Student: The target is a beta-lactamase-inhibitor-like, PepSY-like domain-containing protein from Chitinophagaceae. The site is mostly a face of beta strands, with neighbouring loops.

Target sequence: MKKFIFILSSLLLSFSLFARDPDENLIKVFSSSFPKAEQVHWYEMPKAWVVNFVADGIRSRVVYLKDGKATEFTRYYFEQSLPFVIRSKVKEAYPNKNIFGVTEVSILMETGASQLEYHIKLEDVKSWLTVKSDTDGNLTIEEKYKKVQ

Starting minibinder, 75 residues: EEKELTAEEAIKYWFKEDFGVDIDESPDDKESLEALLDQFEFFAFPGDDDPSPFFEAFAAASRIYRELKELLESL

Tutor: Every structure and binding effect here is computed, not measured. Edited residues are the binder's, and the partners they touch are the target's. Each trial is compared with the reference, the best design so far.

Student: The first trial is E25F with E56R. Loop residue Glu25 has no steady partner; Glu56 pairs with Lys147 but sits near Glu123. Would I regret ordering it?

Tutor: Probably; predicted binding gets far worse. No reliable pose emerges, so contacts cannot explain it. Arginine might repel Lys147, but neither edit is isolated.

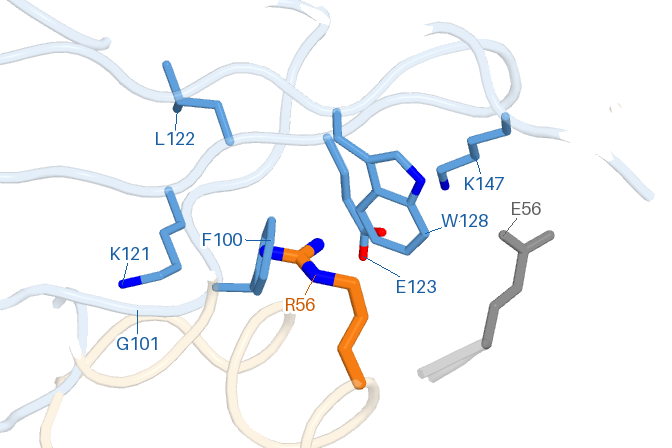
E56R overlaid on the earlier pose near target Glu123 and Lys147, with old side chain gray, new orange and target blue. Only one of the repeated predictions is pictured each time, with dashes for its possible hydrogen bonds; the text goes by what most predictions agree on, which may be fewer bonds.

Student: Does E2A with F42L gain or lose affinity? Glu2 forms a salt bridge with Lys144, and Phe42, in helix 2, rests on Asn52, Phe53 and Arg59.

Tutor: Neither; predicted affinity is conserved. Ala2 drops the bridge, and Leu42 trades Phe53 for Tyr76. Neither lost contact looks essential.

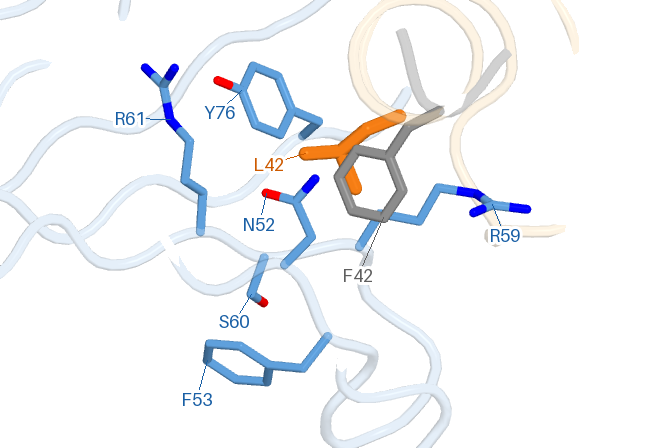
F42L beside target Asn52, Phe53, Arg59 and Tyr76.

Student: Is K3R with F42Q an upgrade or a downgrade? Lys3 lies against Tyr145 and bonds backbone to backbone with Lys146.

Tutor: A sideways move in the model. Arg3 keeps both contacts, and Gln42 still meets Asn52 and Arg59, so position 42 apparently tolerates a polar side chain.

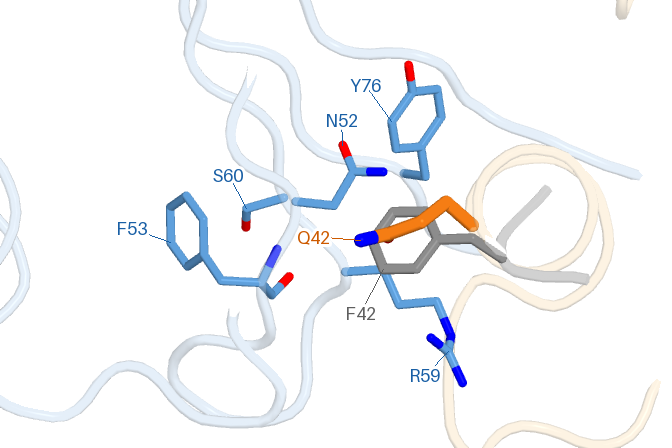
F42Q beside target Asn52, Phe53 and Arg59.

Student: Would I regret W14Q with P46D? Trp14, in helix 1, sits against Phe100, Lys121 and Trp128; loop residue Pro46 touches Phe78.

Tutor: Probably; predicted binding gets worse. Asp46 keeps Phe78 and adds a backbone hydrogen bond to Arg59, but Gln14 retains only Lys121. Lost aromatic packing is the likely cost.

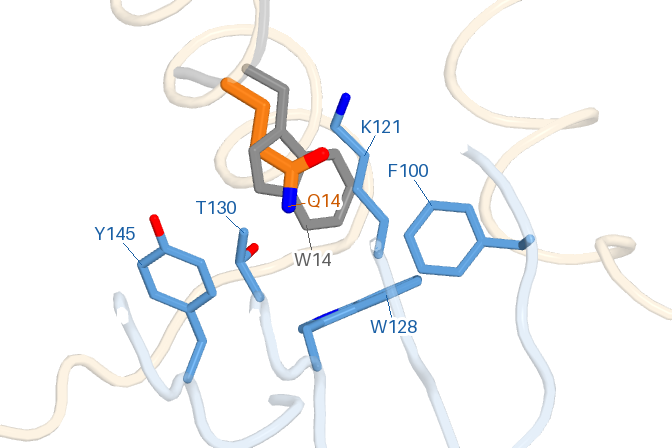
W14Q among target Phe100, Lys121 and Trp128.

Student: Now P46D comes with F55E, whose phenylalanine only grazes Glu123. Is affinity gained or lost?

Tutor: Neither, by prediction. Asp46 just brushes Arg59, and Glu55 has no lasting partner. Tolerance of P46D here points further toward W14Q as the previous problem.

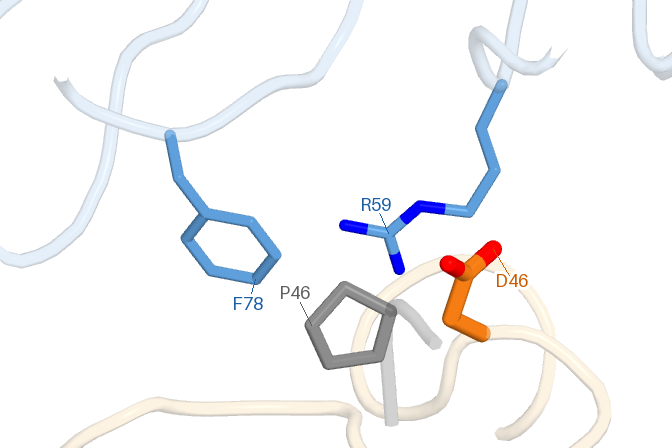
P46D near target Arg59 and Phe78.

Student: E2V with P53L changes the Lys144 bridge partner and a loop proline touching Phe100. Upgrade or downgrade?

Tutor: Neither; the prediction is about level. Val2 lies along Lys144, Tyr145 and Lys146, and Leu53 keeps Phe100. Again the bridge seems dispensable.

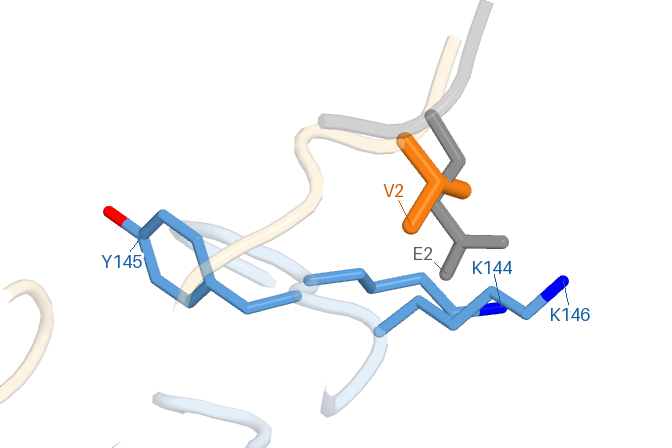
E2V alongside target Lys144, Tyr145 and Lys146.

Student: Would I regret Y13V with S52Q? Tyr13, in helix 1, hydrogen-bonds to Glu143 and Tyr145; loop residue Ser52 has no steady contact.

Tutor: No, predicted binding improves, and both edits enter the reference. Val13 hardly reaches those partners and Gln52 finds none, while the binder's Phe43 gains a backbone bond to Arg59. The contacts don't clearly explain the improvement.

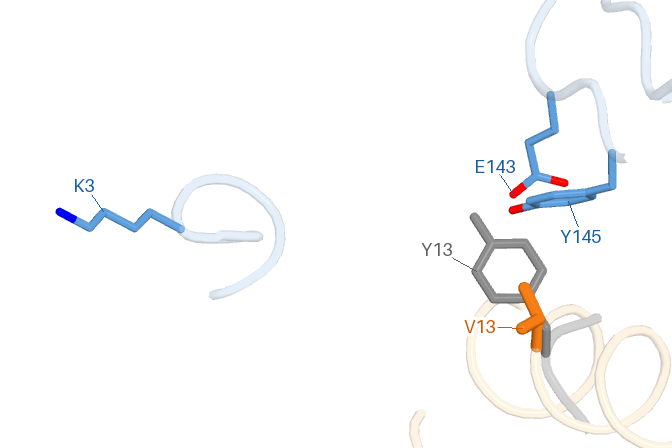
Y13V near target Glu143 and Tyr145.

Student: Does K3F with L5F gain or lose affinity? Both old residues touch Tyr145 and make backbone bonds, to Lys146 and, for Leu5, also Val148.

Tutor: It loses predicted affinity. The backbone bonds survive, but Phe3 leaves Tyr145. Bulky rings may fit poorly along this strand edge, though either edit could be responsible.

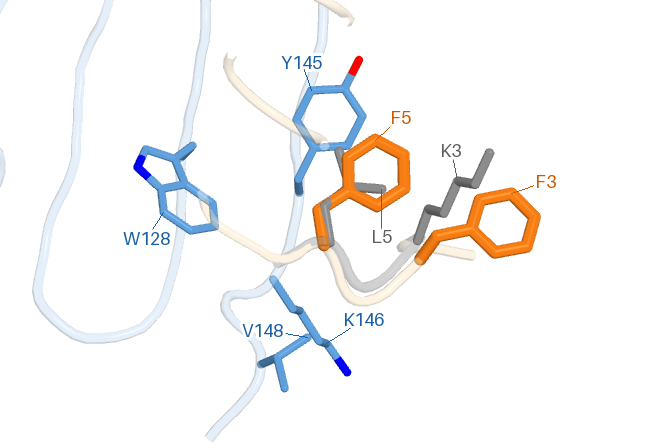
K3F and L5F along target Tyr145, Lys146 and Val148.

Student: Is E25W with A44E an upgrade or a downgrade? Glu25 is unengaged, and Ala44, in helix 2, skims Arg59.

Tutor: Computationally, a sideways move. Trp25 finds no steady partner. Glu44 forms a salt bridge with Arg59, but the binder's Phe43 loses its backbone bond there, perhaps cancelling the benefit.

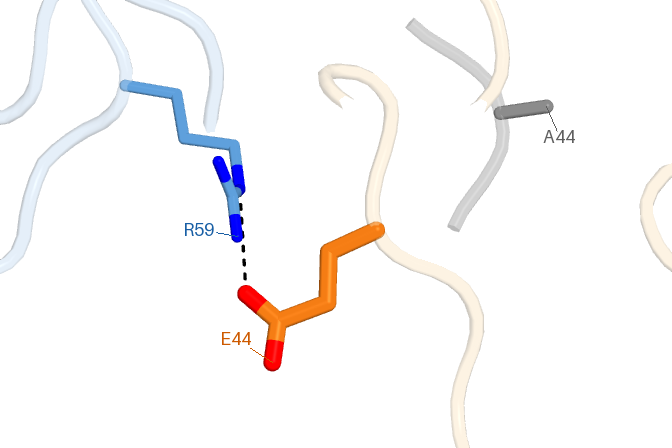
A44E beside target Arg59, with the old binder overlaid on the new pose.

Student: Would I regret A10Y with W14F? Ala10 touches Trp128, one helical turn from where Trp14 meets Phe100, Lys121 and Trp128.

Tutor: No, modelled binding improves, and the pair joins the reference. Tyr10 spans Phe100, Trp128 and Tyr145, while Phe14 meets Tyr76 and Lys121. The binder's Asp18 also engages Thr103 and Lys121. Two rings plausibly cover this aromatic patch better than one.

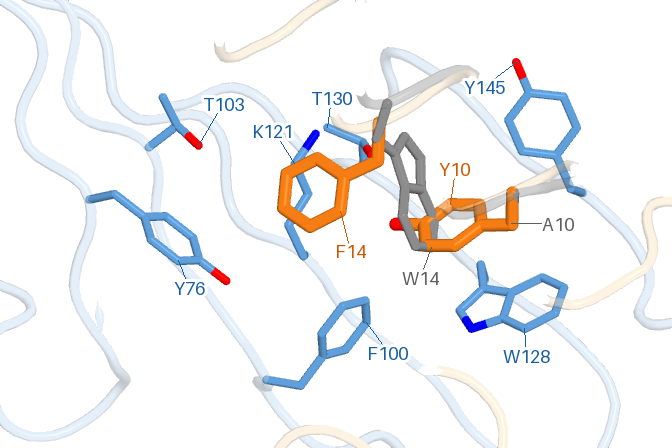
A10Y and W14F among target Tyr76, Phe100, Lys121, Trp128 and Tyr145.

Student: Y10A takes that tyrosine away, and E17R replaces a helix 1 glutamate lying close to Glu143. Gain or loss?

Tutor: A predicted loss, and the pose shifts. Arg17 bridges to Glu142 and Glu143, but Ala10 reaches only Trp128. The new charge pairs probably cannot make up for the missing ring, although arginine could itself contribute to the shift.

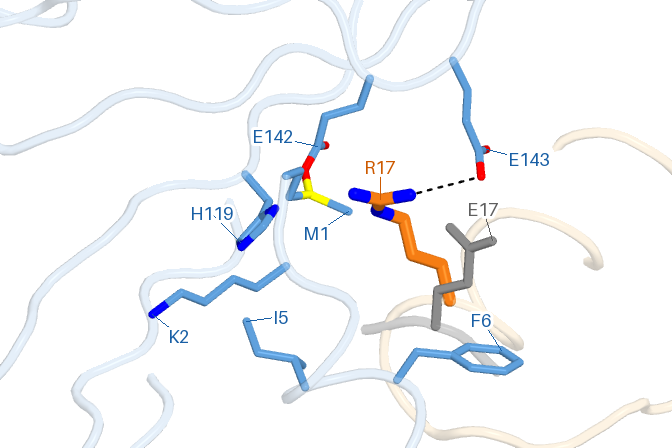
E17R near target Glu142 and Glu143.

Student: Is D18E with D38I an upgrade or a downgrade? Asp18 hydrogen-bonds to Thr103 and pairs with Lys121; Asp38, in helix 2, hydrogen-bonds to Tyr43.

Tutor: A predicted downgrade. Glu18 keeps both polar links but no longer nestles against Thr103. Ile38 touches His41 and cannot make the Tyr43 bond. Short acids may suit both spots, though the effects aren't separated.

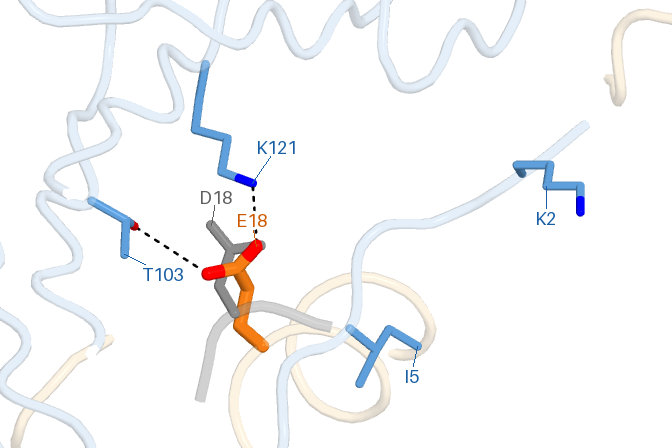
D18E beside target Thr103 and Lys121.

Student: Would I regret F19K with F42L? Phe19, in helix 1, leans on Tyr76, and Phe42 now covers Asn52, Phe53, Val54 and Arg59.

Tutor: Probably; predicted binding gets far worse, and the binder shifts. Lys19 still touches Tyr76, while Leu42 moves to Arg59, Tyr76 and Phe78. F42L was tolerated on an earlier reference, so suspicion falls on lysine, which replaces a ring with positive charge near the target's Arg61.

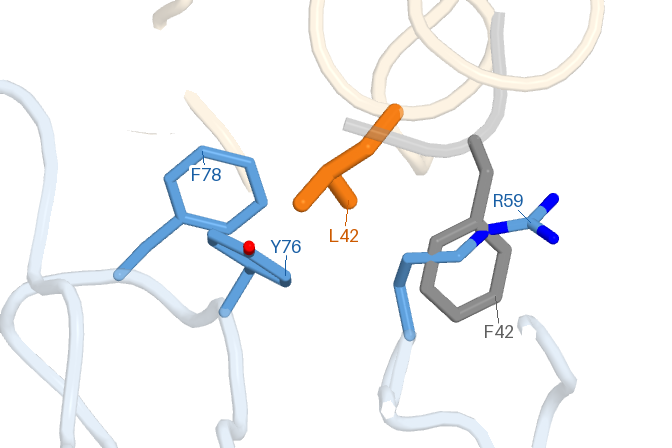
F42L near target Arg59, Tyr76 and Phe78, with the old binder overlaid on the new pose.

Student: Does E17N with F19Y gain or lose affinity? These are the glutamate near Glu143 and the ring on Tyr76.

Tutor: It gains predicted affinity and becomes the reference. Asn17 hydrogen-bonds to Glu143; Tyr19 keeps Tyr76 and adds a backbone bond to Arg61. Relieving repulsion while retaining the ring is a plausible reason, but credit belongs to the pair.

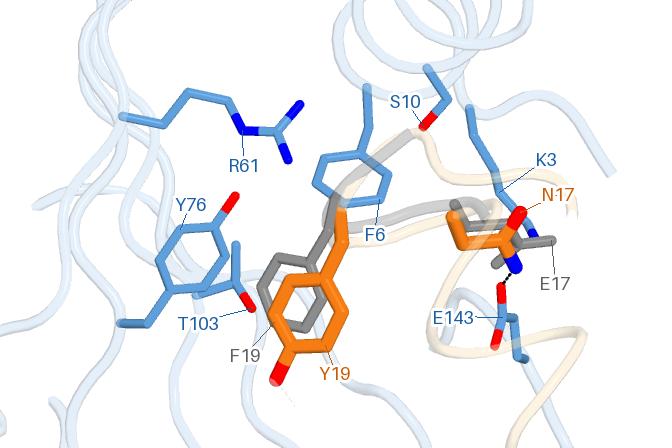
E17N and F19Y with target Arg61, Tyr76 and Glu143.

Student: F45P with F54P replaces two loop phenylalanines that lack steady target contacts. Upgrade or downgrade?

Tutor: A downgrade, as modelled. The prolines merely graze Arg59 and Glu123, while the binder's helix 2 loses links to Arg20, His41 and Tyr43 on the target. Restricting the loop's backbone may unsettle that helix.

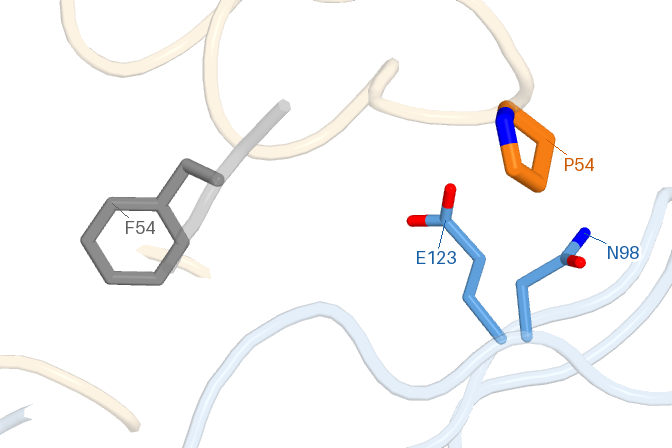
F54P near target Asn98 and Glu123, with the old binder overlaid on the new pose.

Student: Would I regret Y10F with K16R? Tyr10 sits on Phe100, Trp128 and Tyr145; Lys16, in helix 1, has no steady partner.

Tutor: Probably; predicted binding gets worse. Phe10 keeps the same partners and Arg16 only brushes Ser9, so contacts don't explain it. Either the missing hydroxyl or the arginine could matter.

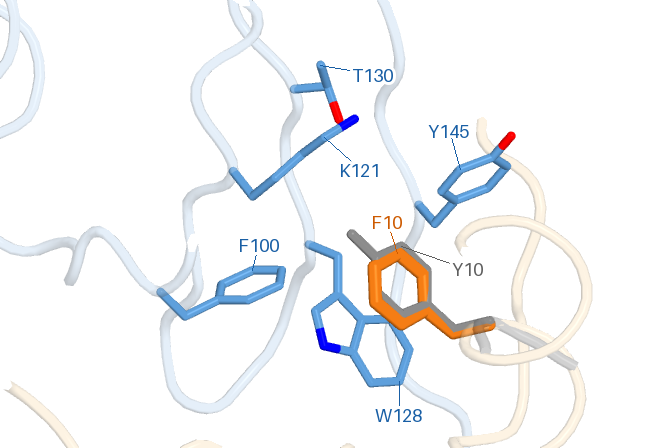
Y10F among target Phe100, Trp128 and Tyr145.

Student: Which design is best overall?

Tutor: The one carrying A10Y, Y13V, W14F, E17N, F19Y and S52Q. It is predicted to bind far better than the start, with a confidently modelled interface.

Final sequence: EEKELTAEEYIKVFFKNDYGVDIDESPDDKESLEALLDQFEFFAFPGDDDPQPFFEAFAAASRIYRELKELLESL

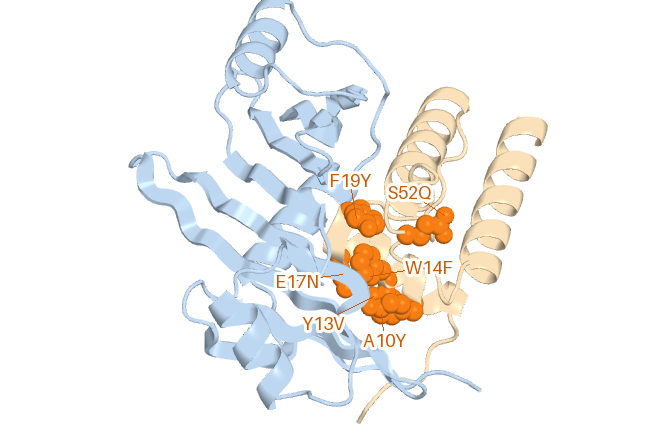
The final complex, target pale blue and binder pale orange, with side chains changed from the start as orange spheres.

Student: What does this target want from a binder?

Tutor: The predictions favor aromatic rings on helix 1: Tyr10 and Phe14 over the target's patch of Phe100, Trp128, Tyr145 and Lys121, and Tyr19 against Tyr76. Between them, they favor neutral Asn17 facing Glu143 and short, acidic Asp18 joining Thr103 and Lys121, with a smaller valine at 13.

Binder residues 3 and 5 supply backbone bonds to Lys146 and Val148. On helix 2, Asp38 hydrogen-bonds to His41 and Tyr43, while Phe42 covers the area around Asn52 and Arg59, though it proved replaceable early on, as did Glu2.

Since edits came in pairs, the cautions are tentative. The predictions argue against removing the rings at binder positions 10, 14 or 19, putting phenylalanines at both 3 and 5 or prolines at both 45 and 54, and combining E25F with E56R. An added salt bridge is no guarantee of better predicted binding.